Scientist: The target is a DUF3846 domain-containing protein from Eubacteriales.

Target sequence: MTRCILIEPHKDAQIIFLEDTTYKTILSIIKGMIGRTPVAGMPNFYILADDEFLYKEGLEFNRRLDNYLFYGTLLVVNEDPDDPEAEGYISLTDEQVEWTMQNLGKAPDPSETPTEQEKMDYLKGAVSFYSF

Starting minibinder: SEELRKKVIPLMAAILNLQGAVAEIPHDGENAEIVRELSKKRLERLKKRYEEVEKLVKESDEEDAKKAMKELKKILKELEKKL

Folding the sequences together gives this model.
Amino acid sequence: MTRCILIEPHKDAQIIFLEDTTYKTILSIIKGMIGRTPVAGMPNFYILADDEFLYKEGLEFNRRLDNYLFYGTLLVVNEDPDDPEAEGYISLTDEQVEWTMQNLGKAPDPSETPTEQEKMDYLKGAVSFYSF
Amino acid sequence: SEELRKKVIPLMAAILNLQGAVAEIPHDGENAEIVRELSKKRLERLKKRYEEVEKLVKESDEEDAKKAMKELKKILKELEKKL
């Protein structure tokens, strides 16, 4: 059993225990191509999300963190530093759980949903080196 | 026009994101096959969206948008070959 944190849109973060952290298991949770976002100062700590987040229809806004916007279901995981090759996630440490609950724990107020202009500004940053 | 940019920019971001994701697919293995199949589905959706946006851009006089769409078409063709 691997301790992870599940964060669904409009819900508070939930501690969950997975039988395994294989790619297929995580895919069944994220339901899309899995992208990993690291957190500064938190080694081996990743937020997993659908990599199509801002341009796929049907994904609801979930959380903000620093300059990132997260849409859809999120899974917070700890990578085993001794075996990063396979689906080598291990249980979150107590420190990682505490950090997650403090920074991502509460569902945001619906009024915190990014506006269309904020989403466009975010996307413009992603393509800023093209002359359009 | 701002209306045209609202359609082209998200499409461009999505295509570039898929391009990056495909470049990271492992050569072999069970997970590589899964990711490749997901990427093919993403490419199919993006090709449909490209055609919709291309109609709007072709009807416009905006050369910047037309140039962007030409570049995106090249990327889509490359992705189709890789997948």

Colleague: All structures and binding changes here come from computer predictions, not from lab measurements.

Scientist: In the first trial, does Asn31Ser make a better binder than the starting design?

Colleague: Yes, it's predicted to be better, and it becomes the working design. Position 31, in the binder's second helix, rests against the target's Tyr23 and hydrogen-bonds to its Glu87 with either residue. The contacts don't explain the gain, though a smaller side chain may fit more comfortably.

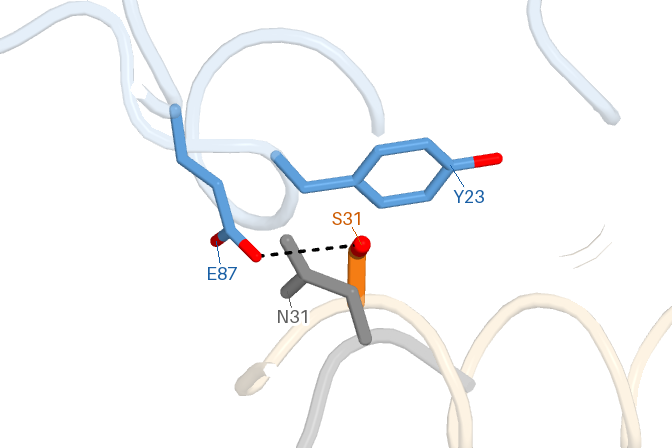
Asn31Ser beside the target's Tyr23 and Glu87, with the old side chain in gray, the new one in orange and target residues in blue. These views use one predicted model apiece and draw its polar contacts as dashes; the discussion ignores those that don't recur across predictions.

Scientist: Weaker or stronger with Ser39Ala?

Colleague: Stronger, the prediction says, so the mutation stays. Serine, in the second helix, only grazes the target's Met33, whereas alanine settles against it. A small nonpolar group plausibly suits methionine better than a hydroxyl does, and alanine also favors a helix.

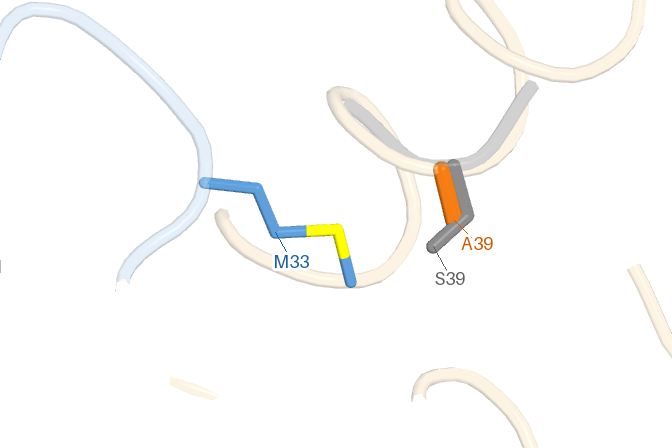
Ser39Ala with the target's Met33.

Scientist: After Asp28Asn, how well does it bind?

Colleague: About as well as before, by prediction, so we keep aspartate. Both residues merely brush the target's Glu87 from a binder loop, which may be why removing the charge matters little. Elsewhere, the binder's Ala68 loses contact with the target's Phe132, at no evident cost.

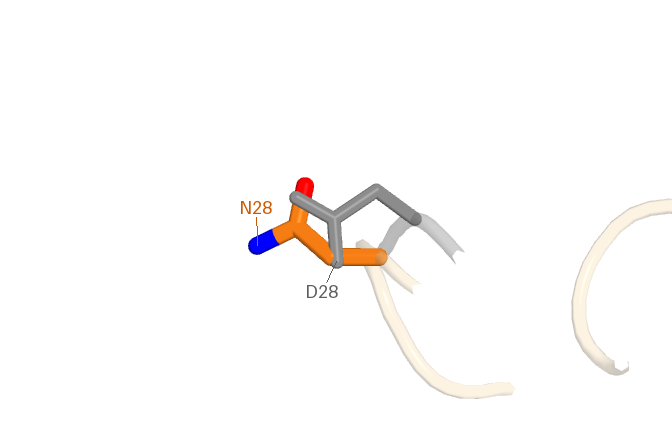
Asp28Asn, with no target residue near enough to draw.

Scientist: Would Ala14Ile compromise the hold on the target?

Colleague: Yes, the predicted hold weakens, and alanine stays. Both residues lie against the target's Tyr55 from the first helix. With isoleucine, the binder's Glu30 gains a salt bridge to the target's Lys24, but the binder's Leu38 and Arg42 both leave Met33. The extra bulk may shift how the helices sit.

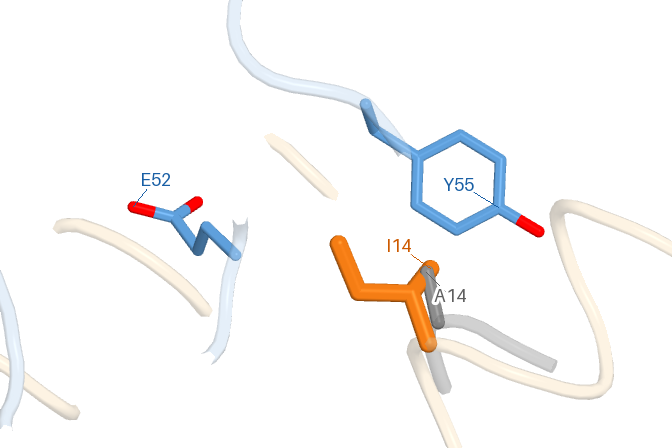
Ala14Ile with the target's Glu52 and Tyr55.

Scientist: If Gly20Pro were the only difference, would binding stay the same?

Colleague: No, it's computed to increase, and proline joins the working design. Neither residue has a lasting contact with the target. However, the binder's Asn17 now hydrogen-bonds to the backbone of the target's Asp51, and Arg42 rests against that aspartate. Proline usually disturbs helices, but here it may bend or stiffen the first helix in a way that positions other residues.

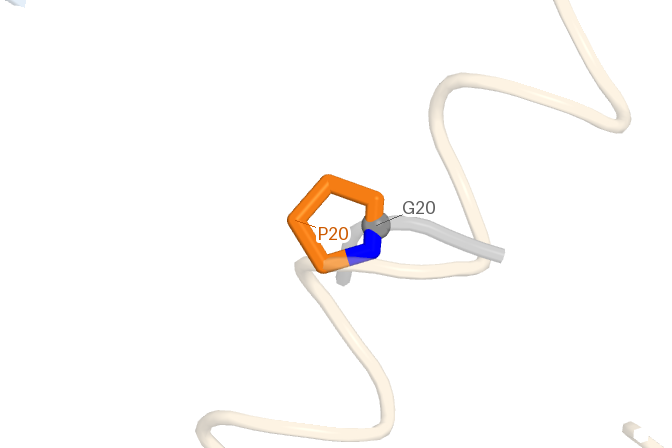
Gly20Pro, with no target residue within drawing range.

Scientist: Does Leu38Val push affinity up or down?

Colleague: Sharply down in the prediction, so leucine remains. From the second helix, it spans the target's Tyr23, Leu27 and Met33, while the shorter valine reaches only the last two. The binder's Ala21 picks up Met33, but its Arg45 ends up near the target's Lys56, another positive charge. Leucine's reach seems important for covering this hydrophobic patch.

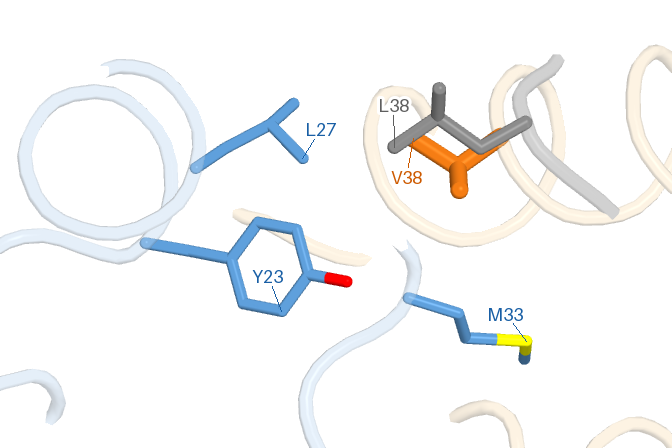
Leu38Val with the target's Tyr23, Leu27 and Met33.

Scientist: Is the version with Asp28Asn and Ala39Met better than the working design?

Colleague: No, it's predicted to be much poorer, and neither is kept. Position 28 loses its faint touch on Glu87, while methionine contacts Met33 as alanine does. The binder's Leu16 gains the target's Val127, but Arg42 comes off Asp51 and Arg45 approaches Lys56. Since Asp28Asn alone was neutral earlier, I suspect crowding by methionine, though that mutation isn't tried separately.

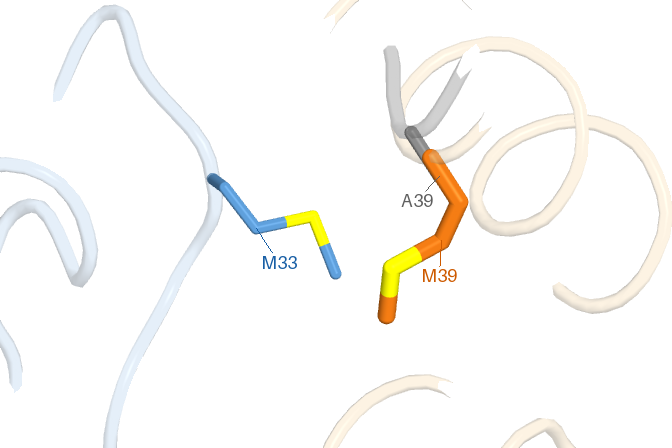
Ala39Met with the target's Met33.

Scientist: Weaker or stronger with Ile9Leu and Arg45Met?

Colleague: Far weaker, as modelled, so both are dropped. In the working design, Ile9 in the first helix nestles among the target's Met120, Leu123, Lys124, Val127 and Phe132, and Arg45 in the second forms a salt bridge with its Glu52. The variant can't be placed reliably on the target, so there are no new contacts to compare. The altered shape, the lost charge or both could be responsible.

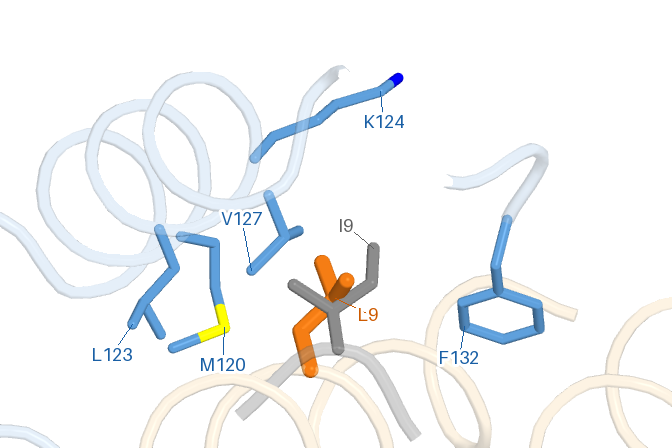
Ile9Leu with the target's Met120, Leu123, Lys124, Val127 and Phe132.

Scientist: How well does it bind after Pro10Val and Ala13Val?

Colleague: Much better, according to the prediction, and both enter the working design. They sit in the first helix. Pro10 presses on the target's Met120 and Leu123, while Val10 only skims those and Tyr55. Position 13 switches from Tyr55 to Leu123. Arg42 gains a salt bridge to Glu52 and a hydrogen bond to Tyr55, although Asn17 loses its bond to Asp51. Removing proline may regularize the helix, and Val13 offers more nonpolar surface, but their contributions can't be separated.

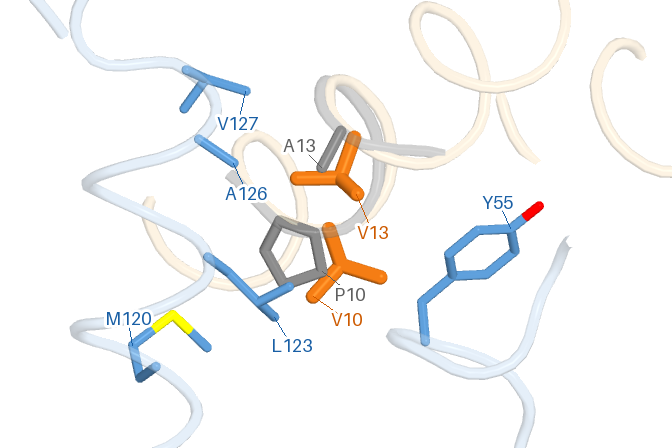
Pro10Val and Ala13Val with the target's Tyr55, Met120, Leu123, Ala126 and Val127.

Scientist: Would Ser31Ala loosen the hold?

Colleague: Unlikely; the predicted hold is about the same, and serine stays. Alanine keeps the Tyr23 contact, lies against Glu87 and hydrogen-bonds to it through the binder's backbone. The hydroxyl therefore seems dispensable, which fits the idea that small size is what serine offers over asparagine.

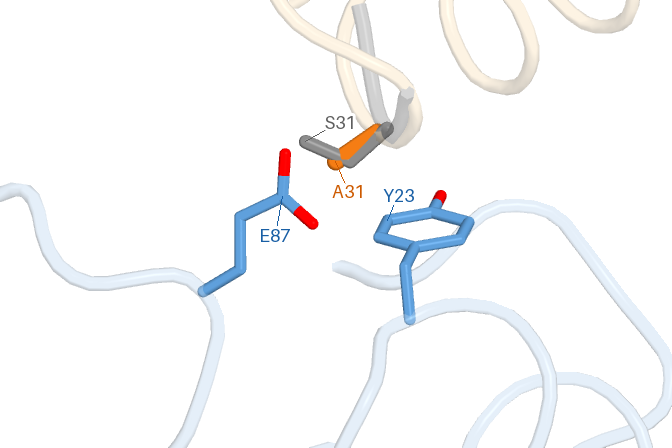
Ser31Ala with the target's Tyr23 and Glu87.

Scientist: With Asp64Leu as the only change, would binding remain the same?

Colleague: Yes, it's expected to stay about level, so the mutation isn't adopted. Aspartate, in the third helix, leans on the target's terminal Phe132, while leucine only grazes Ser131 and Phe132. A hydrophobic side chain probably earns little when so little of it is buried.

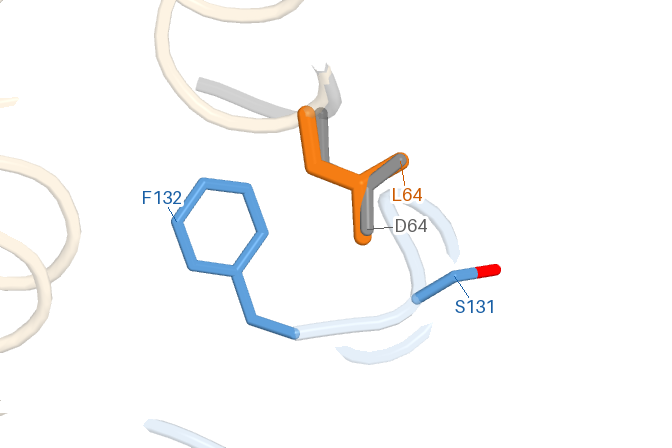
Asp64Leu with the target's Ser131 and Phe132.

Scientist: Which way does Ala14Tyr move affinity?

Colleague: Steeply down, in the model, so alanine stays again. Alanine touches only Tyr55. Tyrosine lies against the target's Glu52, Leu54 and Tyr55 and hydrogen-bonds to the backbone of Phe53 and Leu54, and the binder's Val10 and Val13 gain contacts too. But Leu38 loses Tyr23 and Met33, and Ala39 also loses Met33. As with isoleucine, bulk here seems to lever the second helix off its patch, outweighing the local gains.

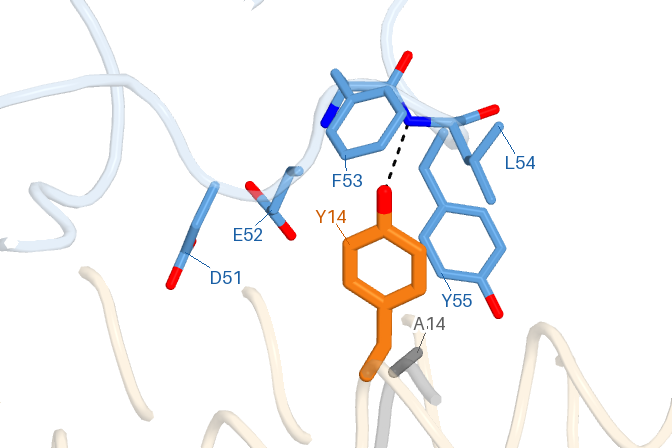
Ala14Tyr with the target's Asp51, Glu52, Phe53, Leu54 and Tyr55.

Scientist: Is the Asp64Glu version a better binder?

Colleague: No, the two are predicted to be on par, and we keep aspartate. The longer glutamate gives up Phe132 and finds no stable partner on the target. Together with the leucine result, that suggests this position contributes little.

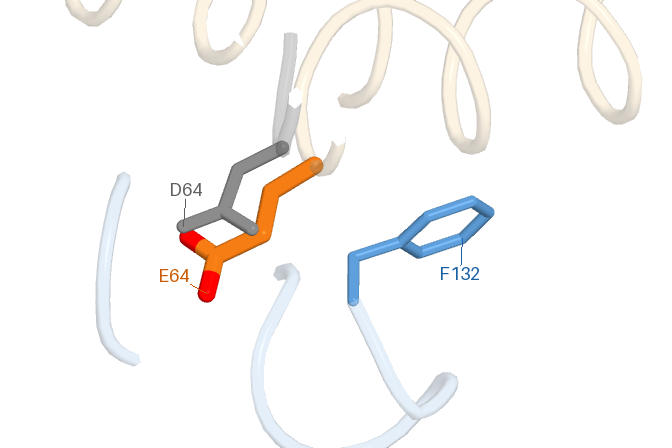
Asp64Glu with the target's Phe132.

Scientist: And Ile34Glu, weaker or stronger?

Colleague: Much weaker by prediction, so it's discarded. Isoleucine, in the second helix, rests on Tyr23, whereas glutamate just brushes the target's Lys24 and Leu27. Leu38 loses Tyr23 as well, and the binder's Glu2 loses a salt bridge to Lys124. The aromatic ring appears to need nonpolar cover, which a carboxylate supplies poorly, even with a lysine nearby.

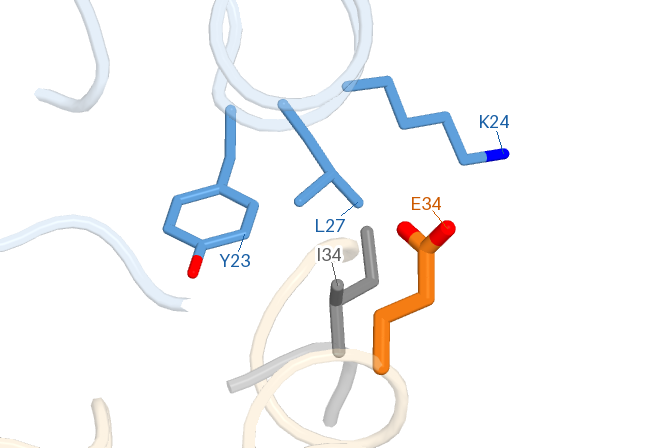
Ile34Glu with the target's Tyr23, Lys24 and Leu27.

Scientist: How does binding look after Asp28Pro?

Colleague: Worse than before in the prediction, so aspartate remains. Neither residue makes a consistent contact with the target, so contacts don't account for it. Proline might restrict the loop leading into the second helix, where asparagine was tolerated.

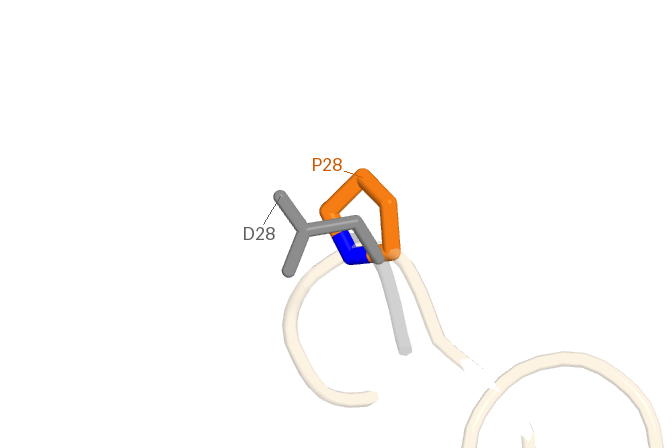
Asp28Pro, with no target residue close enough to show.

Scientist: Would Ile9Asp compromise the hold?

Colleague: Yes, the modelled hold loosens, and isoleucine stays. It fits against Met120, Leu123, Lys124 and Phe132, while aspartate only skims the first three and Val127. The binder's Arg5 and Val8 stop resting on Phe132, and the bridge from Glu2 to Lys124 goes. Val13 gains Val127 and Asn17 regains its bond to Asp51, evidently without compensating. A short, charged side chain likely suits this largely hydrophobic site poorly.

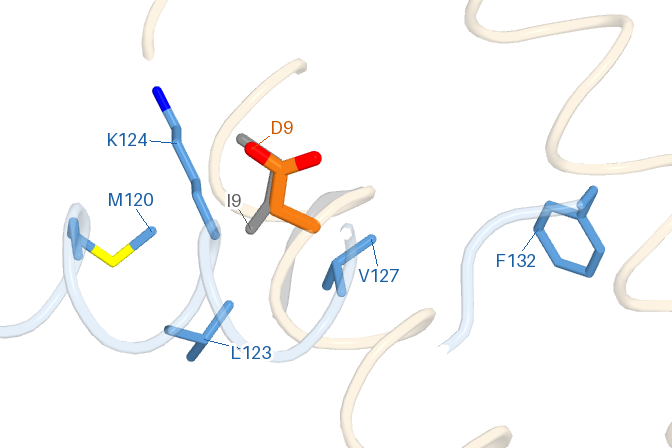
Ile9Asp with the target's Met120, Leu123, Lys124, Val127 and Phe132.

Scientist: If only Val35Ile differed, would binding be unchanged?

Colleague: Essentially yes, as computed, so valine stays. Both residues contact Tyr23 from the second helix. They are similarly branched and nonpolar, and the added carbon finds no new partner.

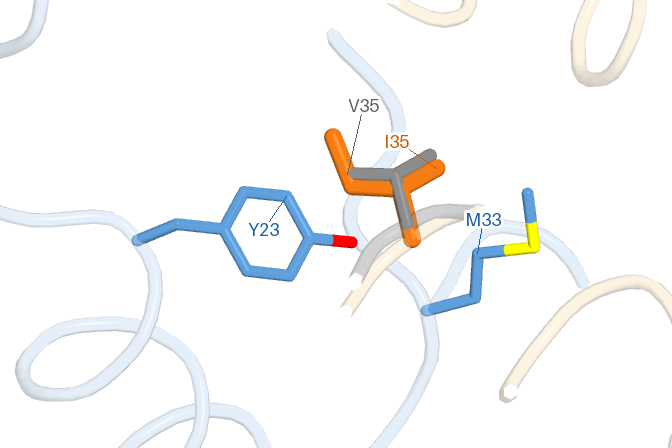
Val35Ile with the target's Tyr23 and Met33.

Scientist: Which design comes out best overall?

Colleague: The one carrying Pro10Val, Ala13Val, Gly20Pro, Asn31Ser and Ser39Ala. It's predicted to bind far better than the start, with a confidently modelled interface.

Final sequence: SEELRKKVIVLMVAILNLQPAVAEIPHDGESAEIVRELAKKRLERLKKRYEEVEKLVKESDEEDAKKAMKELKKILKELEKKL

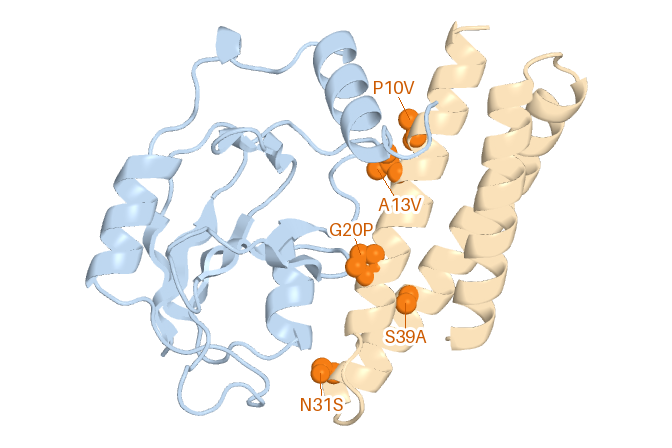
The final complex, with the target in pale blue, the binder in pale orange and side chains that differ from the start as orange spheres.

Scientist: So what does this target want from a binder?

Colleague: The predictions favor nonpolar cover for two patches. On the binder's first helix, Val8, Ile9, Met12, Val13 and Leu16 meet the target's stretch from Met120 to Phe132, with isoleucine the preferred residue at 9. On the second helix, Ile34, Val35 and Leu38 cover the target's Tyr23, and Leu38 extends to Leu27 and Met33. Position 38 seems to need leucine's reach, while 35 accepts valine or isoleucine.

The binder's Arg42 and Arg45 supply positive charge for the target's Glu52, with Arg42 also engaging Asp51, though neither is changed alone. Small residues are favored at binder positions 14, 31 and 39, along with proline at 20 and the paired valines at 10 and 13. Position 64 is tolerant.

The predictions argue against acidic residues at 9 or 34, proline at 28, and bulk at 14 and probably 39. Extra contacts at one position seem a poor trade when they pull the second helix away from the target's Tyr23 and Met33.